The target is the small ribosomal subunit protein bS6 from a bacterium of the candidate phyla.

Target sequence: MKKYELMVIYEPALKEEGVKKEISLLKEKISSLKASIVKEDYWGIKDLAYEMEKNTSGYYNLLHVELNPDQINEITLFLRRHKSGVLRFLLTEI

The binder is a nanobody, and residues are numbered sequentially along each chain rather than by an antibody scheme.

Starting binder: DVQLQASGGGSVQAGGSLRLSCVASQNVSNFLLVGWYRQVPGSQRERVALIFGKSTRYAGSVEGRFTISRDNAKNSIYLQMNNLKPEDSAVYYCRAYLRDNYWGQGTQVTVSS

Structure prediction before any mutation:
């Protein structure tokens, strides 16, 4: 098990309610892999550093997770395949 | 590809100040995110301060004492650390994200009581 910081940026069209729903689905996926969610830090809507898919803002959520490195593909595939309004996700080992 | 060079660490007494610098091999305004993390041996890296877009965010333990900034003309990211405490002792790493994560080599900060 290694520790990771997972930041996900959601498109603003989802609105707060939609973003919270998508965050819950991601947390369920992580838990289904027997990974651990240590901490959540929800930042809300913020300006983007640059335009993404014609958006200038996005909803930021940061998860602190414990994962086996073998589980990374499952999570990244979930975020790429799940058409949940994810603009960007950033995963880094900490 | 992207290189980050951290410096400015050292030894100070509690209550002192230090300024950390991180020089990037390309323009720091192009990064989605830049920031500082710190690590004590045997622990995970702790997020200290971030700049993302026009926003900044600080760890609660350093808010009001530390200030992150960047100077696009010098391709540099700074961490001004005031009122240092022994619990701030750690190796400090700068981080930048463009399409991937890049880390500086670290700079040691030691605060004695």
């Amino acid at each position: 098990m290694k520790k990771y910081e997972l930041m996900v940026i959601y498109e603003p069209a989802l609105k707060e309610e939609g973003v919270k729903k998508e965050i819950s689905l991601l947390k369920e996926k992580i838990s289904s892999l027997k990974a651990s969610i240590v901490k959540e830090d929800y930042w809300g809507i913020k300006d983007l550093a640059y335009e993404m898919e014609k958006n200038t803002s996005g909803y930021y959520n940061l998860l602190h997770v414990e994962l086996n490195p073998d589980q990374i593909n499952e999570i990244t595939l979930f975020l790429r395949r799940h058409k949940s309004g994810v603009l960007r996700f950033l995963l880094t080992e900490i | 590809d992207v290189q980050l060079q951290a410096s400015g660490g050292g030894s100070v007494q509690a209550g002192g100040s230090l300024r950390l610098s991180c020089v990037a091999s390309q323009n720091v305004s192009n990064f989605l995110l830049v920031g500082w993390y710190r690590q004590v041996p045997g622990s995970q890296r702790e997020r200290v301060a971030l700049i993302f877009g026009k926003s900044t965010r600080y760890a609660g333990s350093v808010e009001g004492r530390f200030t992150i900034s960047r100077d696009n003309a010098k391709n540099s990211i700074y961490l001004q650390m005031n009122n240092l405490k022994p619990e701030d002792s750690a190796v400090y790493y700068c981080r930048a994200y463009l399409r991937d994560n890049y880390w500086g080599q670290g700079t040691q900060v030691t605060v004695s009581s």

The site lies mostly on the target's strands, where the hydrophobic M7, I9, W43 and L90 sit among charged residues such as E5, D41 and K46. All structures and outcomes here are computed, not measured, so every verdict on binding is a prediction from a modeled interface. Each mutant is made from the running best and compared with it. Swaps always name binder residues.

Q: Is the double mutant L33I, F52L a gain or a loss for binding?

A: A predicted loss. L33 in CDR1 rests against target M7, and F52 in CDR2 against target W43, K46 and Y60. With both swapped, the binder cannot be placed reliably. Branching closer to the backbone at 33 or losing the ring at 52 could spoil the fit, but this mutant cannot separate them.

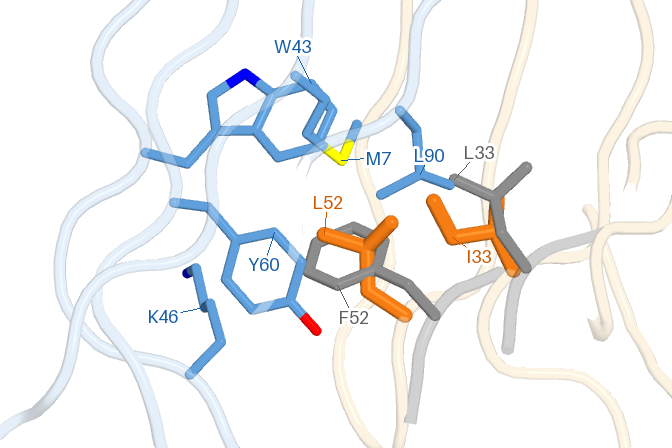
L33I and F52L near target M7, W43, K46, Y60 and L90, with old side chains gray, new ones orange and target residues blue. Each close-up shows one of several predicted models, with close polar atoms joined by dashes; the text counts only contacts that most of the models share.

Q: True or false: D100K makes the nanobody a weaker binder.

A: False; predicted binding hardly shifts. Neither side chain at this CDR3 position keeps a contact with the target, which may be why a charge reversal matters so little. D100 stays.

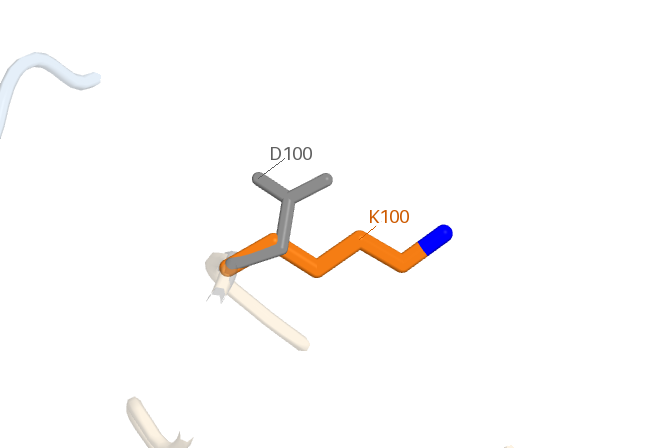
D100K, with no target residue close enough to draw.

Q: How does the L32W mutant bind compared with the running best?

A: It is predicted to bind more weakly. L32 in CDR1 nestles among target I9, Y50, M52 and L90, while the tryptophan mutant has no dependable placement. The large, rigid indole may not fit there.

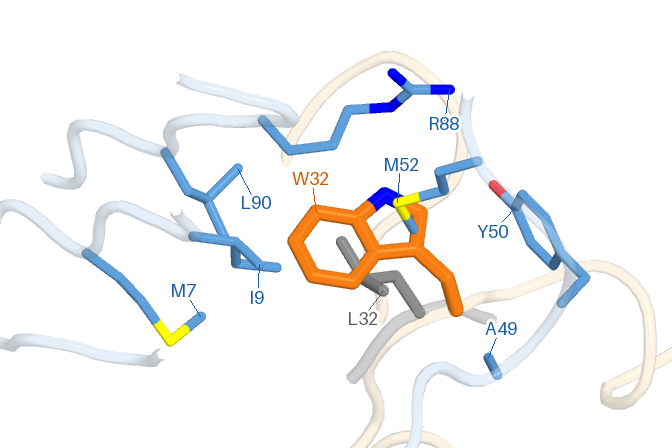
L32W near target M7, I9, Y50, M52, R88 and L90.

Q: What happens to affinity when L33M is introduced?

A: Predicted affinity falls. Leucine lies against target M7, but with methionine the binding position becomes uncertain. Both replacements tried at 33 are hydrophobic, so leucine's particular shape may matter.

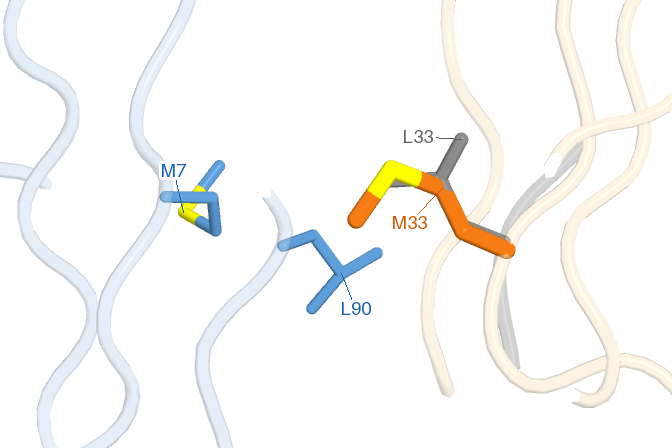
L33M beside target M7 and L90.

Q: If the F52D mutant were built, would it beat the running best?

A: Probably not; it is predicted to fall far short. The ring that meets target W43, K46 and Y60 gives way to a small carboxylate, and no convincing complex emerges. A charge likely suits this largely aromatic patch poorly, even with a lysine nearby.

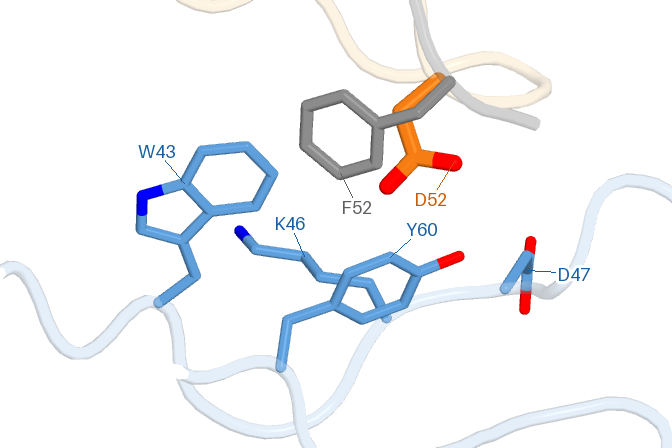
F52D, laid onto the earlier design's pose, near target W43, K46, D47 and Y60.

Q: Is N101D a gain or a loss for binding?

A: Seemingly a loss, as modeled. N101 in CDR3 hydrogen-bonds to the backbone of target L91, and the mutant has no trustworthy placement. Aspartate has nearly the same shape but lacks the amide's hydrogen-bond donor, which may be what that backbone needs.

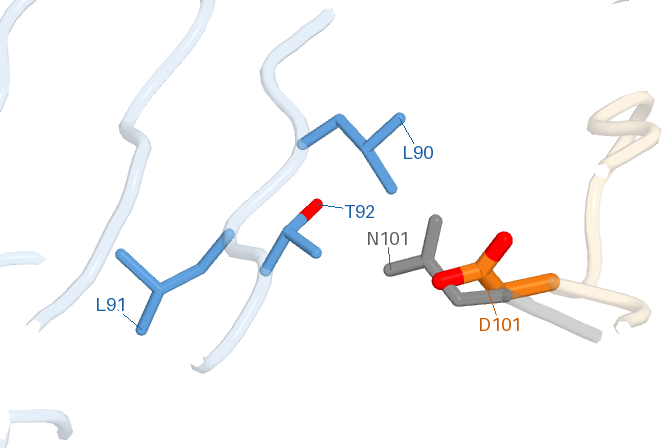
N101D beside target L90, L91 and T92.

Q: True or false: R99S weakens binding.

A: False; the mutant is predicted to bind more strongly. Neither arginine nor serine at this CDR3 position holds a lasting contact with the target, so the contacts do not explain the gain. R99S joins the running best.

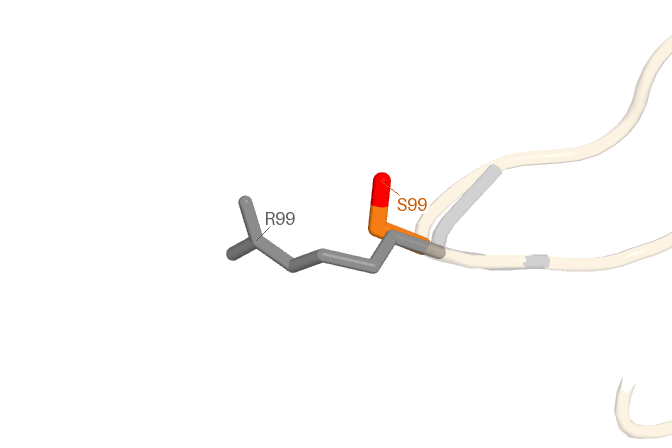
R99S, with no target residue close enough to draw.

Q: How does the S55A mutant bind compared with the running best?

A: More weakly, by prediction. S55 in CDR2 only grazes target K46, whereas alanine sits against both W43 and K46, and binder F52 gains target M7, I9 and L90. However, binder L32 loses target M52 and L90, and binder L33 loses target M7. In this design, closer CDR2 packing appears to come at CDR1's expense, and S55 stays.

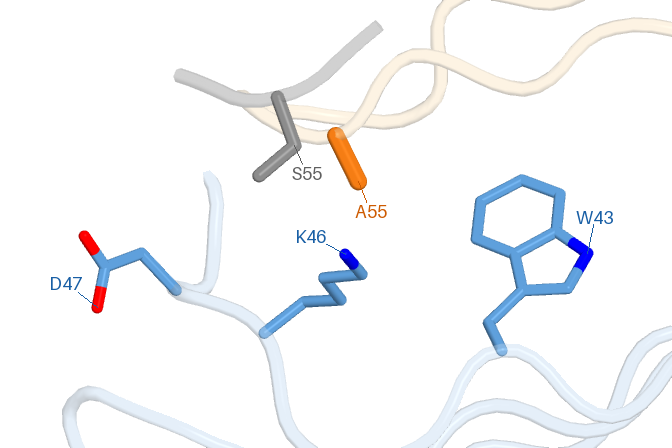
S55A near target W43, K46 and D47.

Q: What happens to affinity when N101D is introduced with S99 now in place?

A: Predicted affinity falls. Asparagine bonds to the backbone of target L91 and leans on T92, while aspartate only brushes T92. Binder R95 gains a hydrogen bond to target T92, but binder Y37 loses its packing against target E5. The missing backbone bond is again a plausible cause.

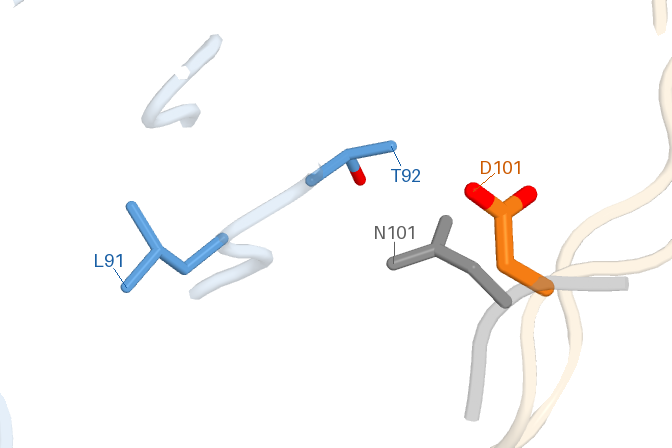
N101D beside target L91 and T92.

Q: Would a mutant carrying T56I and S99R beat the running best?

A: Probably not; it is expected to fall far short. Neither position 56 in CDR2 nor 99 in CDR3 engages the target consistently, before or after. S99R undoes an earlier gain and may account for part of the drop, but the contacts give no reason, and T56I is not tested alone.

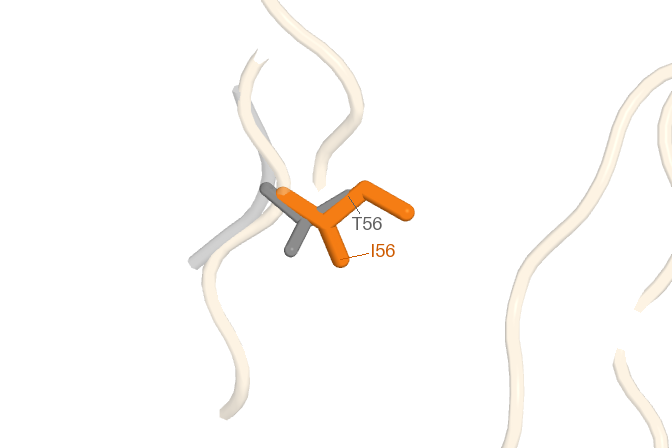
T56I, with no target residue close enough to draw.

Q: Is F52Y a gain or a loss for binding?

A: A predicted loss. Tyrosine keeps the contacts with target W43 and Y60 but loses K46, while binder K54 picks up target D47. Together with the aspartate result, this suggests that position 52 prefers a wholly nonpolar ring, with even one hydroxyl carrying a cost.

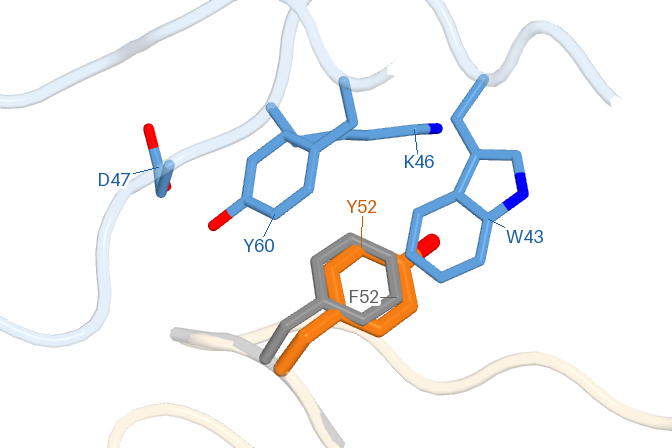
F52Y near target W43, K46, D47 and Y60.

Q: True or false: N30V makes the nanobody a weaker binder.

A: False; computed binding is about the same. Asparagine and valine at this CDR1 position both just skim target Y50, probably too lightly for polarity to matter. N30 stays.

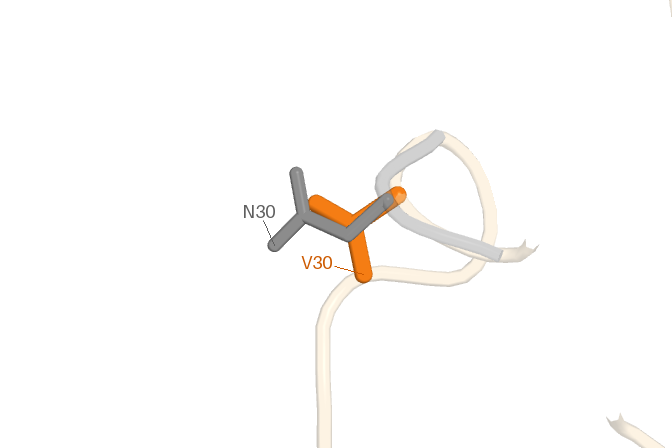
N30V, with no target residue close enough to draw.

Q: How does the N101Y mutant bind compared with the running best?

A: It is modeled as binding more weakly. Tyrosine spreads over target L90, L91 and T92, and binder R95 gains a hydrogen bond to target T92, but the bond to the L91 backbone disappears. As with aspartate, losing that well-placed bond seems costly, and extra packing does not repay it.

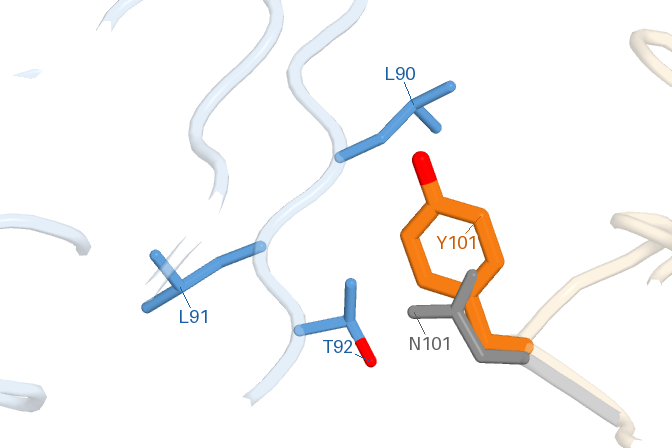
N101Y beside target L90, L91 and T92.

Q: What happens to affinity when R57M is introduced?

A: Predicted affinity falls steeply. R57 in CDR2 forms a salt bridge with target D41 and lies against W43, and without it the model cannot settle on a binding position. Methionine offers a long chain but no charge, so the salt bridge is likely the important loss.

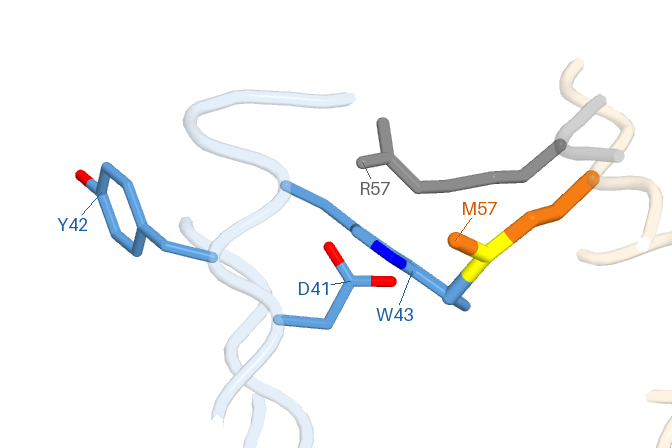
R57M near target D41, Y42 and W43.

Q: Would a mutant carrying L32E and Y58E beat the running best?

A: Most likely yes, and by a wide predicted margin. Position 32 trades its packing among target I9, Y50, M52 and L90 for a salt bridge with target R88. Position 58 in CDR2 has no regular contact as either residue.

The binder also shifts on the target. Binder Q44 gains a hydrogen bond to target E66 while losing one to K3 and its contact with I94. Binder R47 now presses against target D41, and target M7 meets binder F52 instead of L33. The new salt bridge is an appealing explanation, but neither swap is tested alone. Both enter the running best.

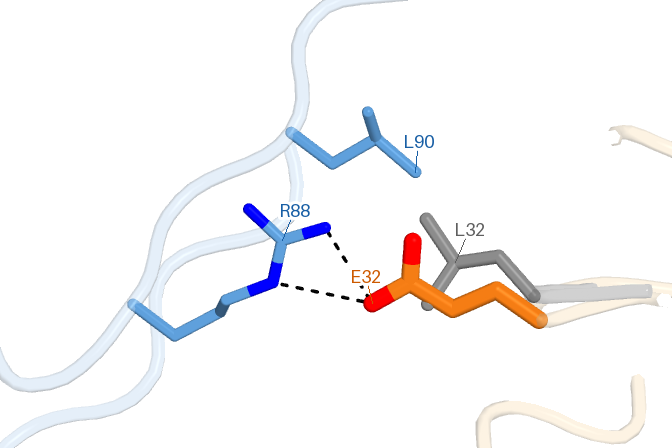
L32E near target R88 and L90, with the old binder laid onto the new pose.

Q: With E32 and E58 in place, is S55A a gain or a loss?

A: Seemingly a gain, as modeled. Here serine contacts target K46 and hydrogen-bonds to the backbone of D47. Alanine gives up that bond but tucks against target W43, K46 and Y60. The backbone of binder T56 gains a hydrogen bond to target K46, while binder R47 loses its packing against target D41.

Earlier, this swap cost contacts at binder L32 and L33. Those are already gone, which may let the methyl group's packing pay off now. S55A is carried forward.

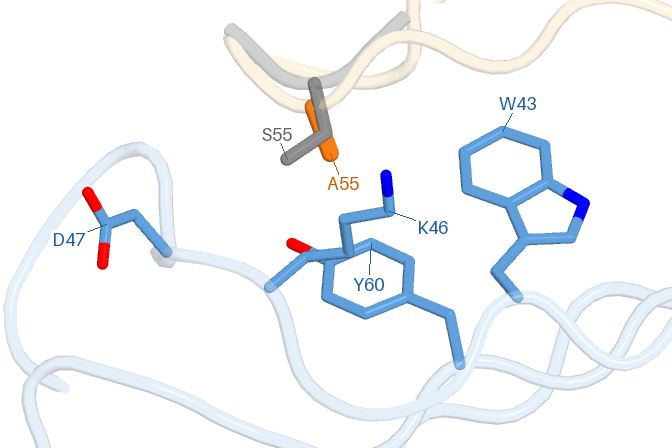
S55A near target W43, K46, D47 and Y60.

Q: True or false: K54L weakens binding.

A: False; predicted binding hardly moves. K54 in CDR2 runs along target D47, L48 and A49, whereas leucine reaches only A49, and binder R47 regains its packing against target D41. These changes may offset each other, or this loop contact may count for little. K54 stays.

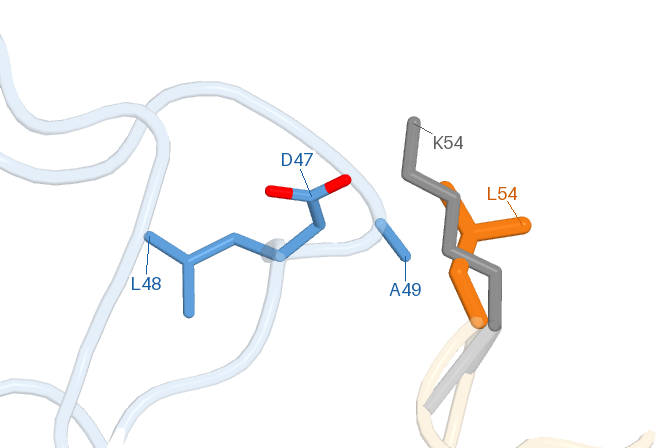
K54L beside target D47, L48 and A49.

The best design overall carries L32E, S55A, Y58E and R99S. It is predicted to bind far better than the start, with a confidently modeled interface.

Final binder: DVQLQASGGGSVQAGGSLRLSCVASQNVSNFELVGWYRQVPGSQRERVALIFGKATREAGSVEGRFTISRDNAKNSIYLQMNNLKPEDSAVYYCRAYLSDNYWGQGTQVTVSS

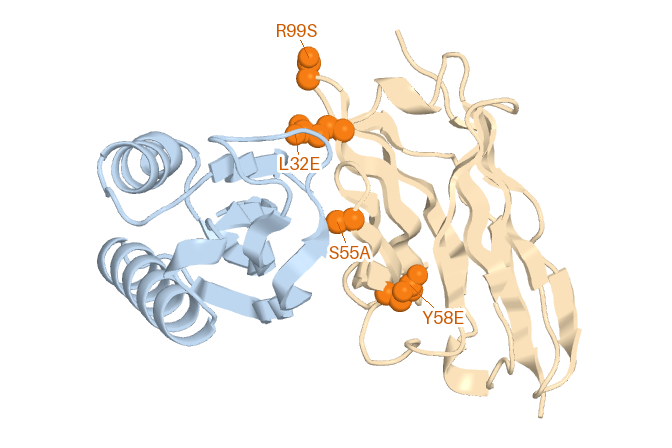
The final complex, with the target pale blue, the binder pale orange and side chains that differ from the start as orange spheres.

The predictions favor a nonpolar center with charged partners around it. Binder F52 supplies an unsubstituted ring against target M7, I9, W43, Y60 and L90. Beside it, the small A55 meets target W43, K46 and Y60, though alanine helps only once E32 and E58 are present. That pair is favored together, with E32 bridging to target R88. Binder 57 wants arginine for target D41 and W43. Binder 101 wants asparagine's amide for the target's backbone, at L91 earlier and E93 in the final model. Serine is preferred to arginine at binder 99, for reasons the contacts do not reveal.

Other binder residues support the modeled interface but are never swapped. Y37, R47 and R95 converge on target E5, R47 also pairs with target D41, L50 covers target W43, and Y97 lies on target L90 and T92.

In the binder, the predictions argue against aspartate or tyrosine at 52 or 101, removing the charge at 57, and, in the starting pose, tryptophan at 32 or methionine at 33. The swaps tried at 30, 54 and 100 make little predicted difference.